# Shaping a minibinder against a CHRD domain

How does a helical protein grip a surface made of proline-rich loops and short strands bearing histidines? Proline rings and backbone offer shallow packing surfaces, histidines can both pack and hydrogen bond, and any polar group that becomes buried needs a partner to replace water.

Our target is a CHRD domain-containing protein from Pseudomonas sp., and the binder has 82 residues. Every structure and binding effect described here comes from computation, not experiment.

Target sequence: MPMKLTLVRSSLTIAALAALSLTGPVAAQETPADNATHGSHAGKEAMAPQPLGGIKLSAALTGPVETPKGDPDGTGQFAARLNPGHSQLCYTLTSAMIAAPTAAHIHVGKAGEAGPPVLPLQAQTTSETCVAIAKELADKILAEPAGYYVNVHNAEFPGGAIRAQLKKG

Starting binder: DDEAFRRRLYRFLLQMFSDEDIAERAVDEYYRENSGERARNLEVAYEFLRRFFRRKYGGKEEFDYVLEADFREFEERIRRAQ

Predicted complex (target, then binder):
């Protein structure tokens, strides 16, 4: 997983559009996950050569289960397919009855606990969005989904407006 | 100005840590080490946050990655406010 700030080198995979997958002959798959998730649309996704399959995960997000408590009216839905062999998580994340989302993550932490974020997500999606995920992290999530949660932050609830533990299925 | 940047930095830290005491300590520590125009320098802030986050959660790549991704959005918000 490339953790460097140096994005300049990605000249390149201008995704989808006219571009189909113009990654060229490189072995590294340059996915939209790196930093191109805002503005994803269904038409663009239809052209992307995304891996299929993976193990399903879901979460139904609410505010009262956040720590500290989030938006009492907020709801959300996370649905994903996680494929450790392809180092890929593909998901949708939607919300209702909360102020405009500013960020979303998967965090490590059991129910009732707050823990650090381990994967950034697009805070609201209009279609399935794929991001890179280290195989080790993916394996840990699949081994104990309830030890991880997805949440959505906004200006009103910077620590998290809505949250749910992950589950398989 | 300083107060606006301090406030934005604090909210960013709440997003990262989900803990008011930790976010407050981090901001206080940051401003003990930096002041004036240096404190508003985004590179200085990022390097401090990287050290603080690593100290709190260890040097695992997933934590670094999340910080990097979220800080890019923070930088964008700061540029817009200027």
């Amino acid at each position: 997983m490339p953790m460097k700030l140096t994005l300049v080198r990605s000249s390149l995979t201008i995704a989808a559009l006219a571009a189909l997958s113009l990654t060229g002959p490189v072995a590294a798959q340059e996915t939209p996950a790196d930093n191109a998730t805002h503005g994803s649309h269904a038409g663009k996704e239809a052209m992307a050569p995304q891996p299929l399959g993976g193990i399903k995960l879901s979460a139904a997000l609410t505010g009262p289960v956040e720590t500290p408590k989030g938006d009492p009216d907020g709801t959300g839905q996370f649905a994903a397919r996680l494929n450790p062999g392809h180092s890929q998580l593909c998901y949708t994340l939607t919300s209702a009855m909360i102020a405009a989302p500013t960020a979303a993550h998967i965090h490590v932490g059991k129910a009732g606990e707050a823990g650090p974020p381990v994967l950034p997500l697009q805070a609201q999606t209009t279609s399935e969005t794929c991001v890179a995920i280290a195989k080790e992290l993916a394996d840990k999530i699949l081994a104990e989904p309830a030890g991880y949660y997805v949440n959505v932050h906004n200006a009103e609830f910077p620590g998290g407006a809505i949250r749910a533990q992950l589950k398989k299925g | 100005d300083d107060e606006a940047f301090r406030r934005r930095l604090y909210r960013f830290l709440l997003q990262m840590f989900s803990d008011e005491d930790i976010a407050e300590r981090a901001v206080d520590e940051y401003y003990r080490e930096n002041s004036g125009e240096r404190a508003r320098n985004l590179e200085v802030a990022y390097e401090f946050l990287r050290r603080f986050f690593r100290r709190k959660y260890g040097g695992k790549e997933e934590f670094d990655y999340v910080l990097e991704a979220d800080f890019r959005e923070f930088e964008e918000r700061i540029r817009r406010a200027q």

At the start, binder helix 1 lies against target H105, H153 and P158. Helix 4 covers the target stretch from P116 to P120, and its D70 hydrogen bonds to target H105. Each design is compared with the baseline, the best binder so far. Edited positions always belong to the binder.

## Design 1: R11->F + S18->Y + F63->L + R72->L

R11 grazes target P158, S18 hydrogen bonds to the backbone of target G159, F63 rests on target P116 and V118, and R72 has no stable contact. The set is predicted to be deleterious.

F11 packs against P158, and binder Q15 gains a hydrogen bond to target T102. However, Y18 trades its hydrogen bond for packing and L63 loses V118, losses that may outweigh the gains.

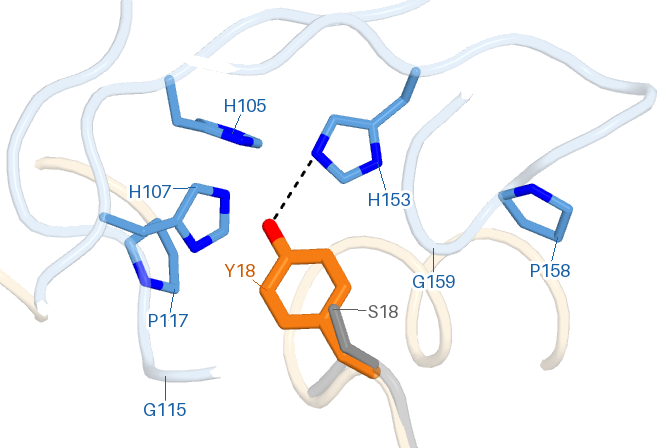
S18->Y near target P158 and G159, with the old side chain gray, the new one orange and target residues blue. Throughout, dashed lines are the polar contacts of just the one model drawn; the text follows the consensus of the predictions, so the two can differ.

## Design 2: D64->V + R72->L

Both residues sit on helix 4 without a lasting target contact. The pair is predicted to be neutral, so the baseline stays.

V64 remains unengaged, while L72 meets target I14. An added hydrophobic contact need not bring a predicted gain.

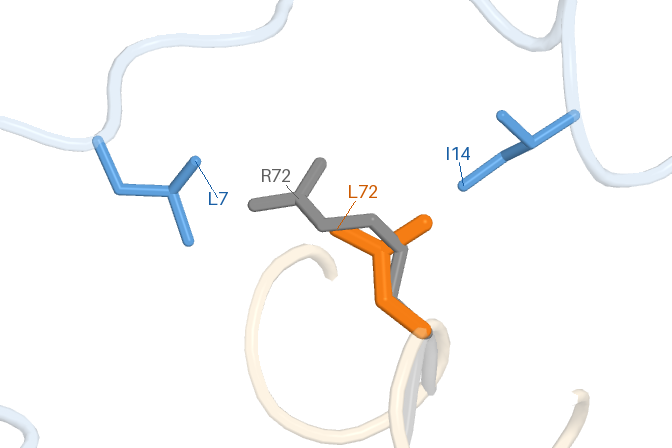
R72->L with target L7 and I14.

## Design 3: L14->F + Y65->K

L14 leans on target P158, and Y65 on target M3 and P120. The modelled interaction gets much weaker.

No reliable binding arrangement emerges. Phenylalanine may crowd the proline loop, or lysine may be a poor substitute for an aromatic face.

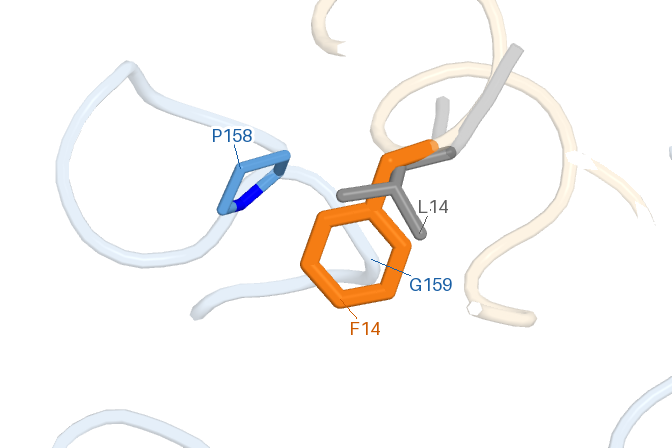
L14->F placed on the baseline pose beside target P158 and G159.

## Design 4: D2->R + A4->R + G59->S + R77->E

Of these, only R77 holds the target, through a hydrogen bond to the T102 backbone. The combination is predicted to strengthen binding, and all four edits enter the baseline.

None of the new side chains makes a steady contact. The binder shifts, bringing its E20 onto target P68 and easing its A69 away from target P120. The contacts do not explain the gain, but the R77 bond appears dispensable.

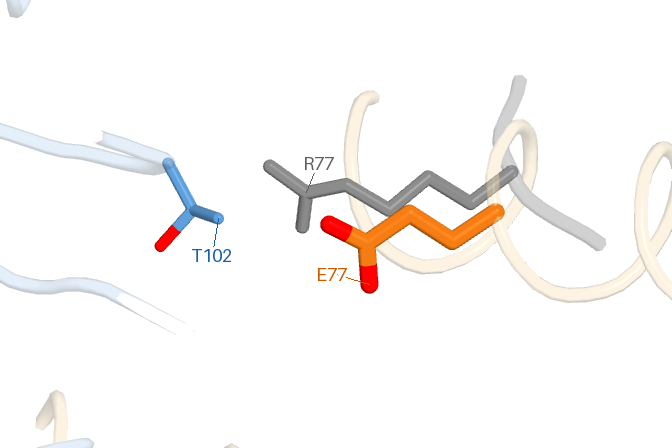
R77->E with target T102.

## Design 5: L14->Y + E61->D + Y65->V + E77->K

L14 touches target P158, and Y65 now lies against target H41. E61 and E77 have no regular partner. These edits are expected to hurt badly.

Y14 reaches target P158 and G159, but V65 loses contact, and binder R11, Q15 and E20 each give up packing. A bulkier residue at 14 and a shorter one at 65 may tilt the binder off its seat.

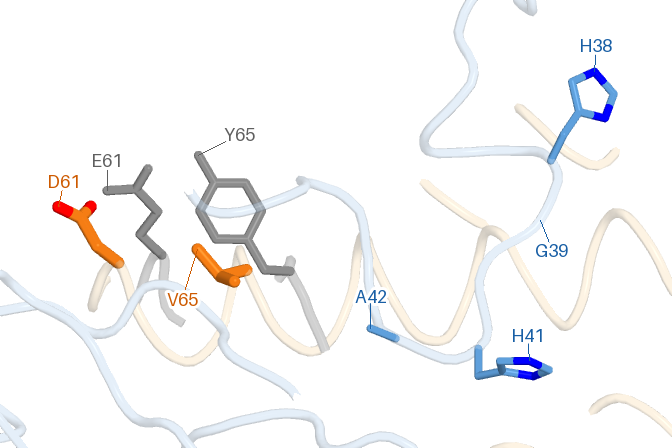
Y65->V + E61->D with target H41 and A42.

## Design 6: Q15->M + F53->M + E61->D + A69->L

Q15 packs against target H105 and H153 and forms a backbone-to-backbone hydrogen bond with P158. F53 touches target P116, A69 skims P120, and E61 is free. The modelled interaction is essentially unchanged, and the baseline stands.

M15 keeps both histidine contacts without the backbone bond, M53 leaves P116, and L69 still only skims P120. An uncharged chain of about glutamine's length seems acceptable at 15.

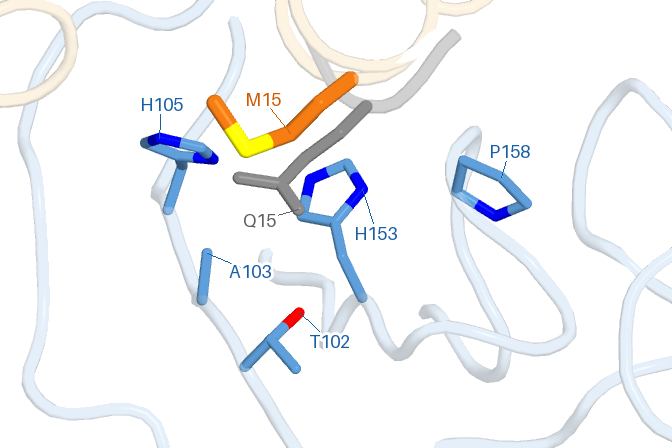
Q15->M with target H105, H153 and P158.

## Design 7: Q15->E + E61->Q + A69->G + E77->M

Q15 contacts the target histidines and P158, A69 is at the edge of target P120, and neither glutamate engages. The result is predicted to be strongly deleterious.

The binder finds no dependable placement. Burying a charge at 15 could be costly, and glycine could loosen helix 4.

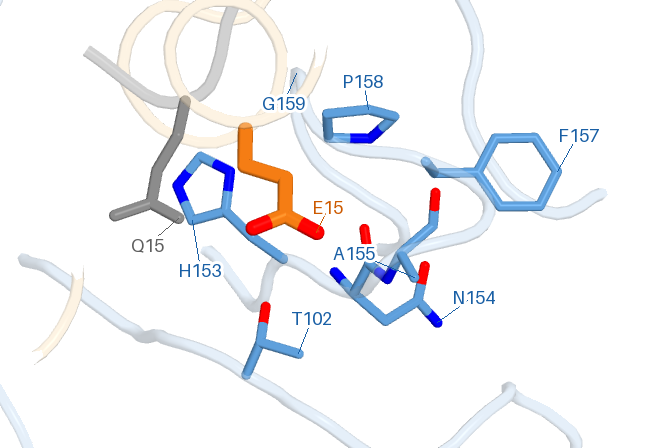
Q15->E placed on the baseline pose near target H153 and P158.

## Design 8: Q15->E + E62->R + F63->W + Y65->F

Q15 sits on the target histidines, E62 on target V118, F63 on P116 and V118, and Y65 on H41. Together the edits are predicted to weaken binding greatly.

E15 contacts target H153 and P158 but leaves H105, as does the packing of binder D70. R62 keeps V118, F65 moves to P120, and W63 only brushes P116 and P117. Poorer cover of H105 and the prolines is a plausible cause.

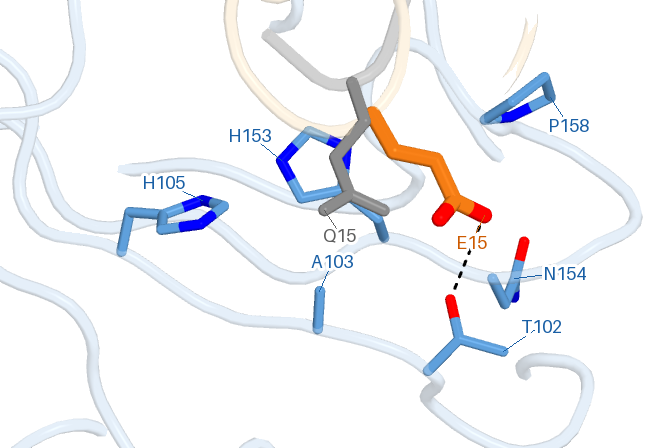
Q15->E with target H105, H153 and P158.

## Design 9: E20->G + F53->L + Y65->F + D70->E

E20 touches target P68, F53 touches P116, and Y65 touches H41, while D70 packs and hydrogen bonds with H105. The modelled interaction becomes far weaker.

G20 and L53 lose their contacts, and F65 moves to target P120. E70 preserves the H105 bond, yet binder Q15 slips off that histidine. Keeping this bond is apparently not enough when the surrounding packing changes.

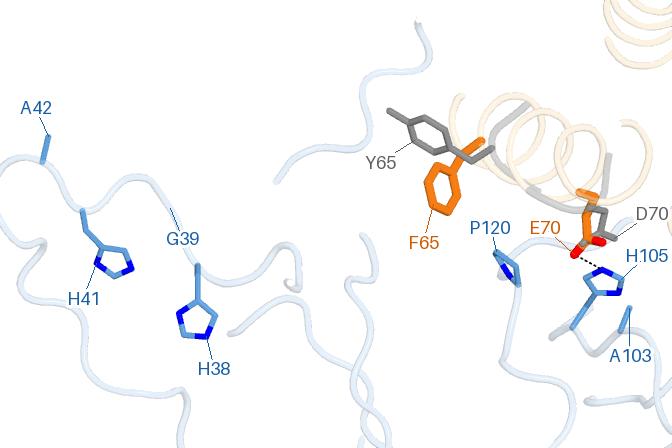
Y65->F + D70->E with target H41, H105 and P120.

## Design 10: R11->L + F53->V + Y65->A + D70->Q

The original residues meet target P158, P116, H41 and H105, respectively. Replacing them is expected to hurt severely.

No convincing complex forms. Three side chains shrink and a carboxylate disappears, so the damage may be spread across the interface.

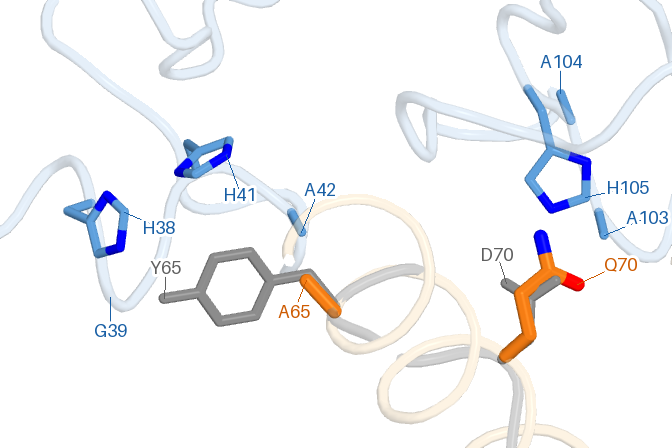
Y65->A + D70->Q placed on the baseline pose near target H41 and H105.

## Design 11: M16->F + E61->N + F63->I + D70->A

M16 grazes target P116 and P117, and E61 is unpaired. F63 covers target P116 and V118, and D70 bonds to H105. The predicted effect is highly deleterious.

The model offers no trustworthy pose. Alanine cannot hydrogen bond through its side chain and isoleucine lacks a flat ring, so either could contribute.

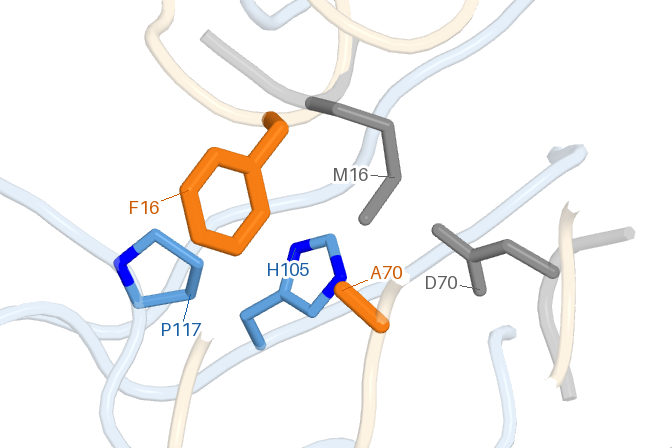
M16->F + D70->A with target H105 and P117.

## Design 12: M16->L + D70->N

M16 lies at the fringe of target P116 and P117, and D70 is paired with target H105. These conservative edits are predicted to weaken binding sharply.

The placement again becomes uncertain. Asparagine keeps aspartate's size but drops its charge, suggesting that H105 favors a carboxylate partner. L16 could also be responsible.

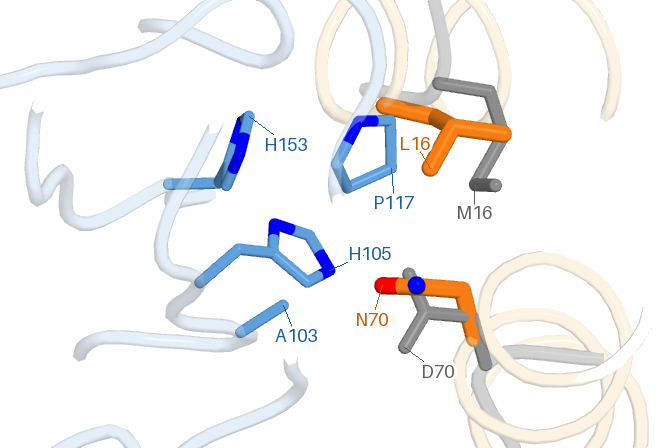
D70->N + M16->L placed on the baseline pose near target H105 and P117.

## Design 13: R7->E + A69->V

R7 makes no persistent contact, and A69 hardly reaches target P120. The pair is predicted to be beneficial, and both edits join the baseline.

V69 packs against P120, and binder Y65 gains a hydrogen bond to the backbone of target A42. Compact valine may fill a gap that the longer leucine in design 6 does not. E7 stays off the target, though an indirect contribution remains possible.

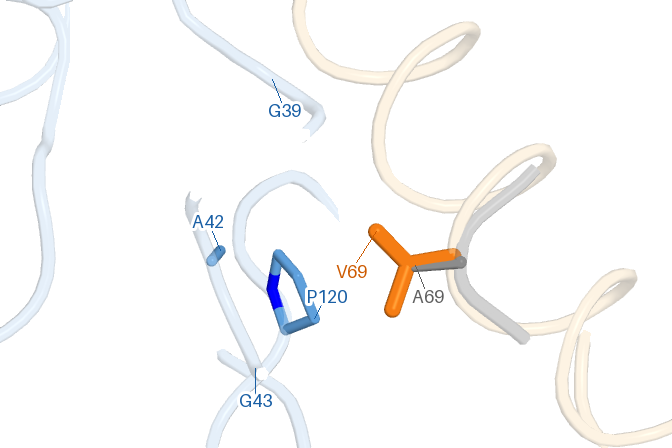
A69->V with target A42 and P120.

## Design 14: M16->F + F17->Y + E20->D + V66->I

M16 and F17 lightly touch target P117 and A114, respectively. E20 meets target P68, and V66 nestles against P117 through P120. The modelled interaction weakens greatly.

F16 packs on P117, but Y17 and D20 make no steady contact, and I66 loses target L119. Binder E62 and Y65 also release target V118 and A42. An extra carbon at 66 may displace helix 4.

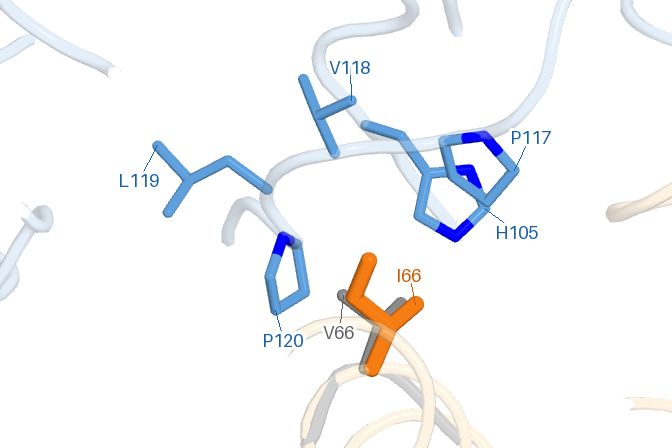
V66->I with target P117, V118, L119 and P120.

## Design 15: Q15->E + F17->Y + V66->A + V69->K

Q15 rests on target H105 and H153, F17 grazes A114, V66 spans P117 through P120, and V69 meets P120. This set is expected to hurt substantially.

E15 hydrogen bonds to target T102 and H153, Y17 reaches P116 and P117, K69 keeps P120, and binder E62 forms a salt bridge with target K140. Yet A66 loses target L119, binder Y65 leaves A42, and neither position 15 nor D70 packs on H105. The new contacts probably cannot make up for this looser central fit.

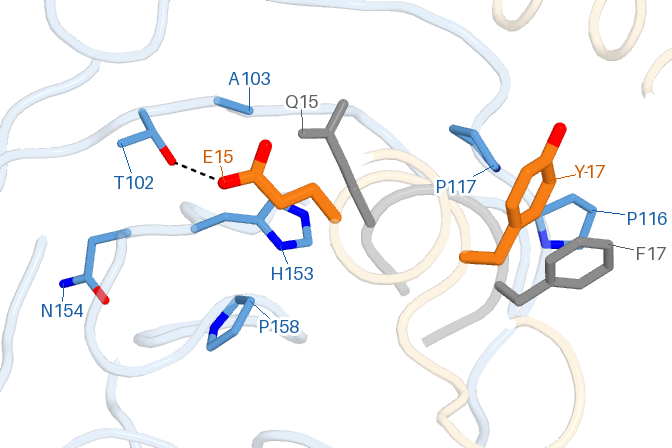
Q15->E + F17->Y with target T102, P116, P117 and H153.

## Design 16: L14->S + F63->P

L14 packs against target P158, and F63 against target P116. The pair is predicted to be very deleterious.

No credible binding mode remains. Serine removes hydrophobic surface, and proline both removes the aromatic ring and may distort helix 4.

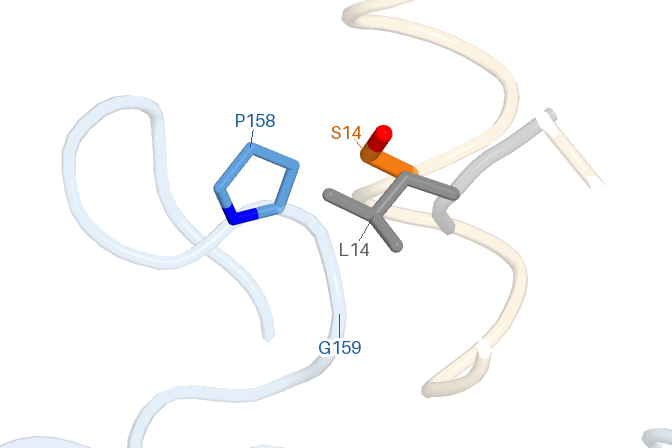
L14->S placed on the baseline pose beside target P158 and G159.

## The resulting binder

Design 13 is the best overall, carrying D2->R + A4->R + R7->E + G59->S + A69->V + R77->E. It is predicted to bind much more strongly than the start, with a confidently modelled interface.

Final binder: DRERFRERLYRFLLQMFSDEDIAERAVDEYYRENSGERARNLEVAYEFLRRFFRRKYGSKEEFDYVLEVDFREFEEEIRRAQ

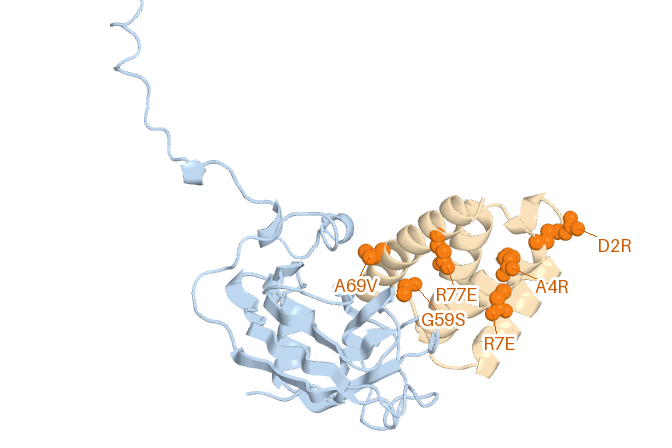
The final complex, with the target pale blue, the binder pale orange and side chains that differ from the start as orange spheres.

## What this target wants

Because the edits come in groups, preferences at single positions are inferences. The predictions favor closely fitted packing over the target's prolines: binder L14 and R11 on P158, Y57 and F63 on P116, and E20 on P68. Compact valines suit binder positions 66 and 69, the first spanning target P117 through P120 and the second meeting P120.

Among polar contacts, the predictions favor aspartate at binder 70 against target H105, with uncharged glutamine, or perhaps methionine, at 15 covering H105 and H153. Binder R11, S18 and Y65 supply hydrogen bonds to the target backbone at A155, G159 and A42, respectively.

The predictions argue against glutamate at 15, resizing L14 or V66, and replacing F63, Y65 or D70, even with close relatives. Extra contacts seem worth little if they disturb the fit around target H105 and the prolines.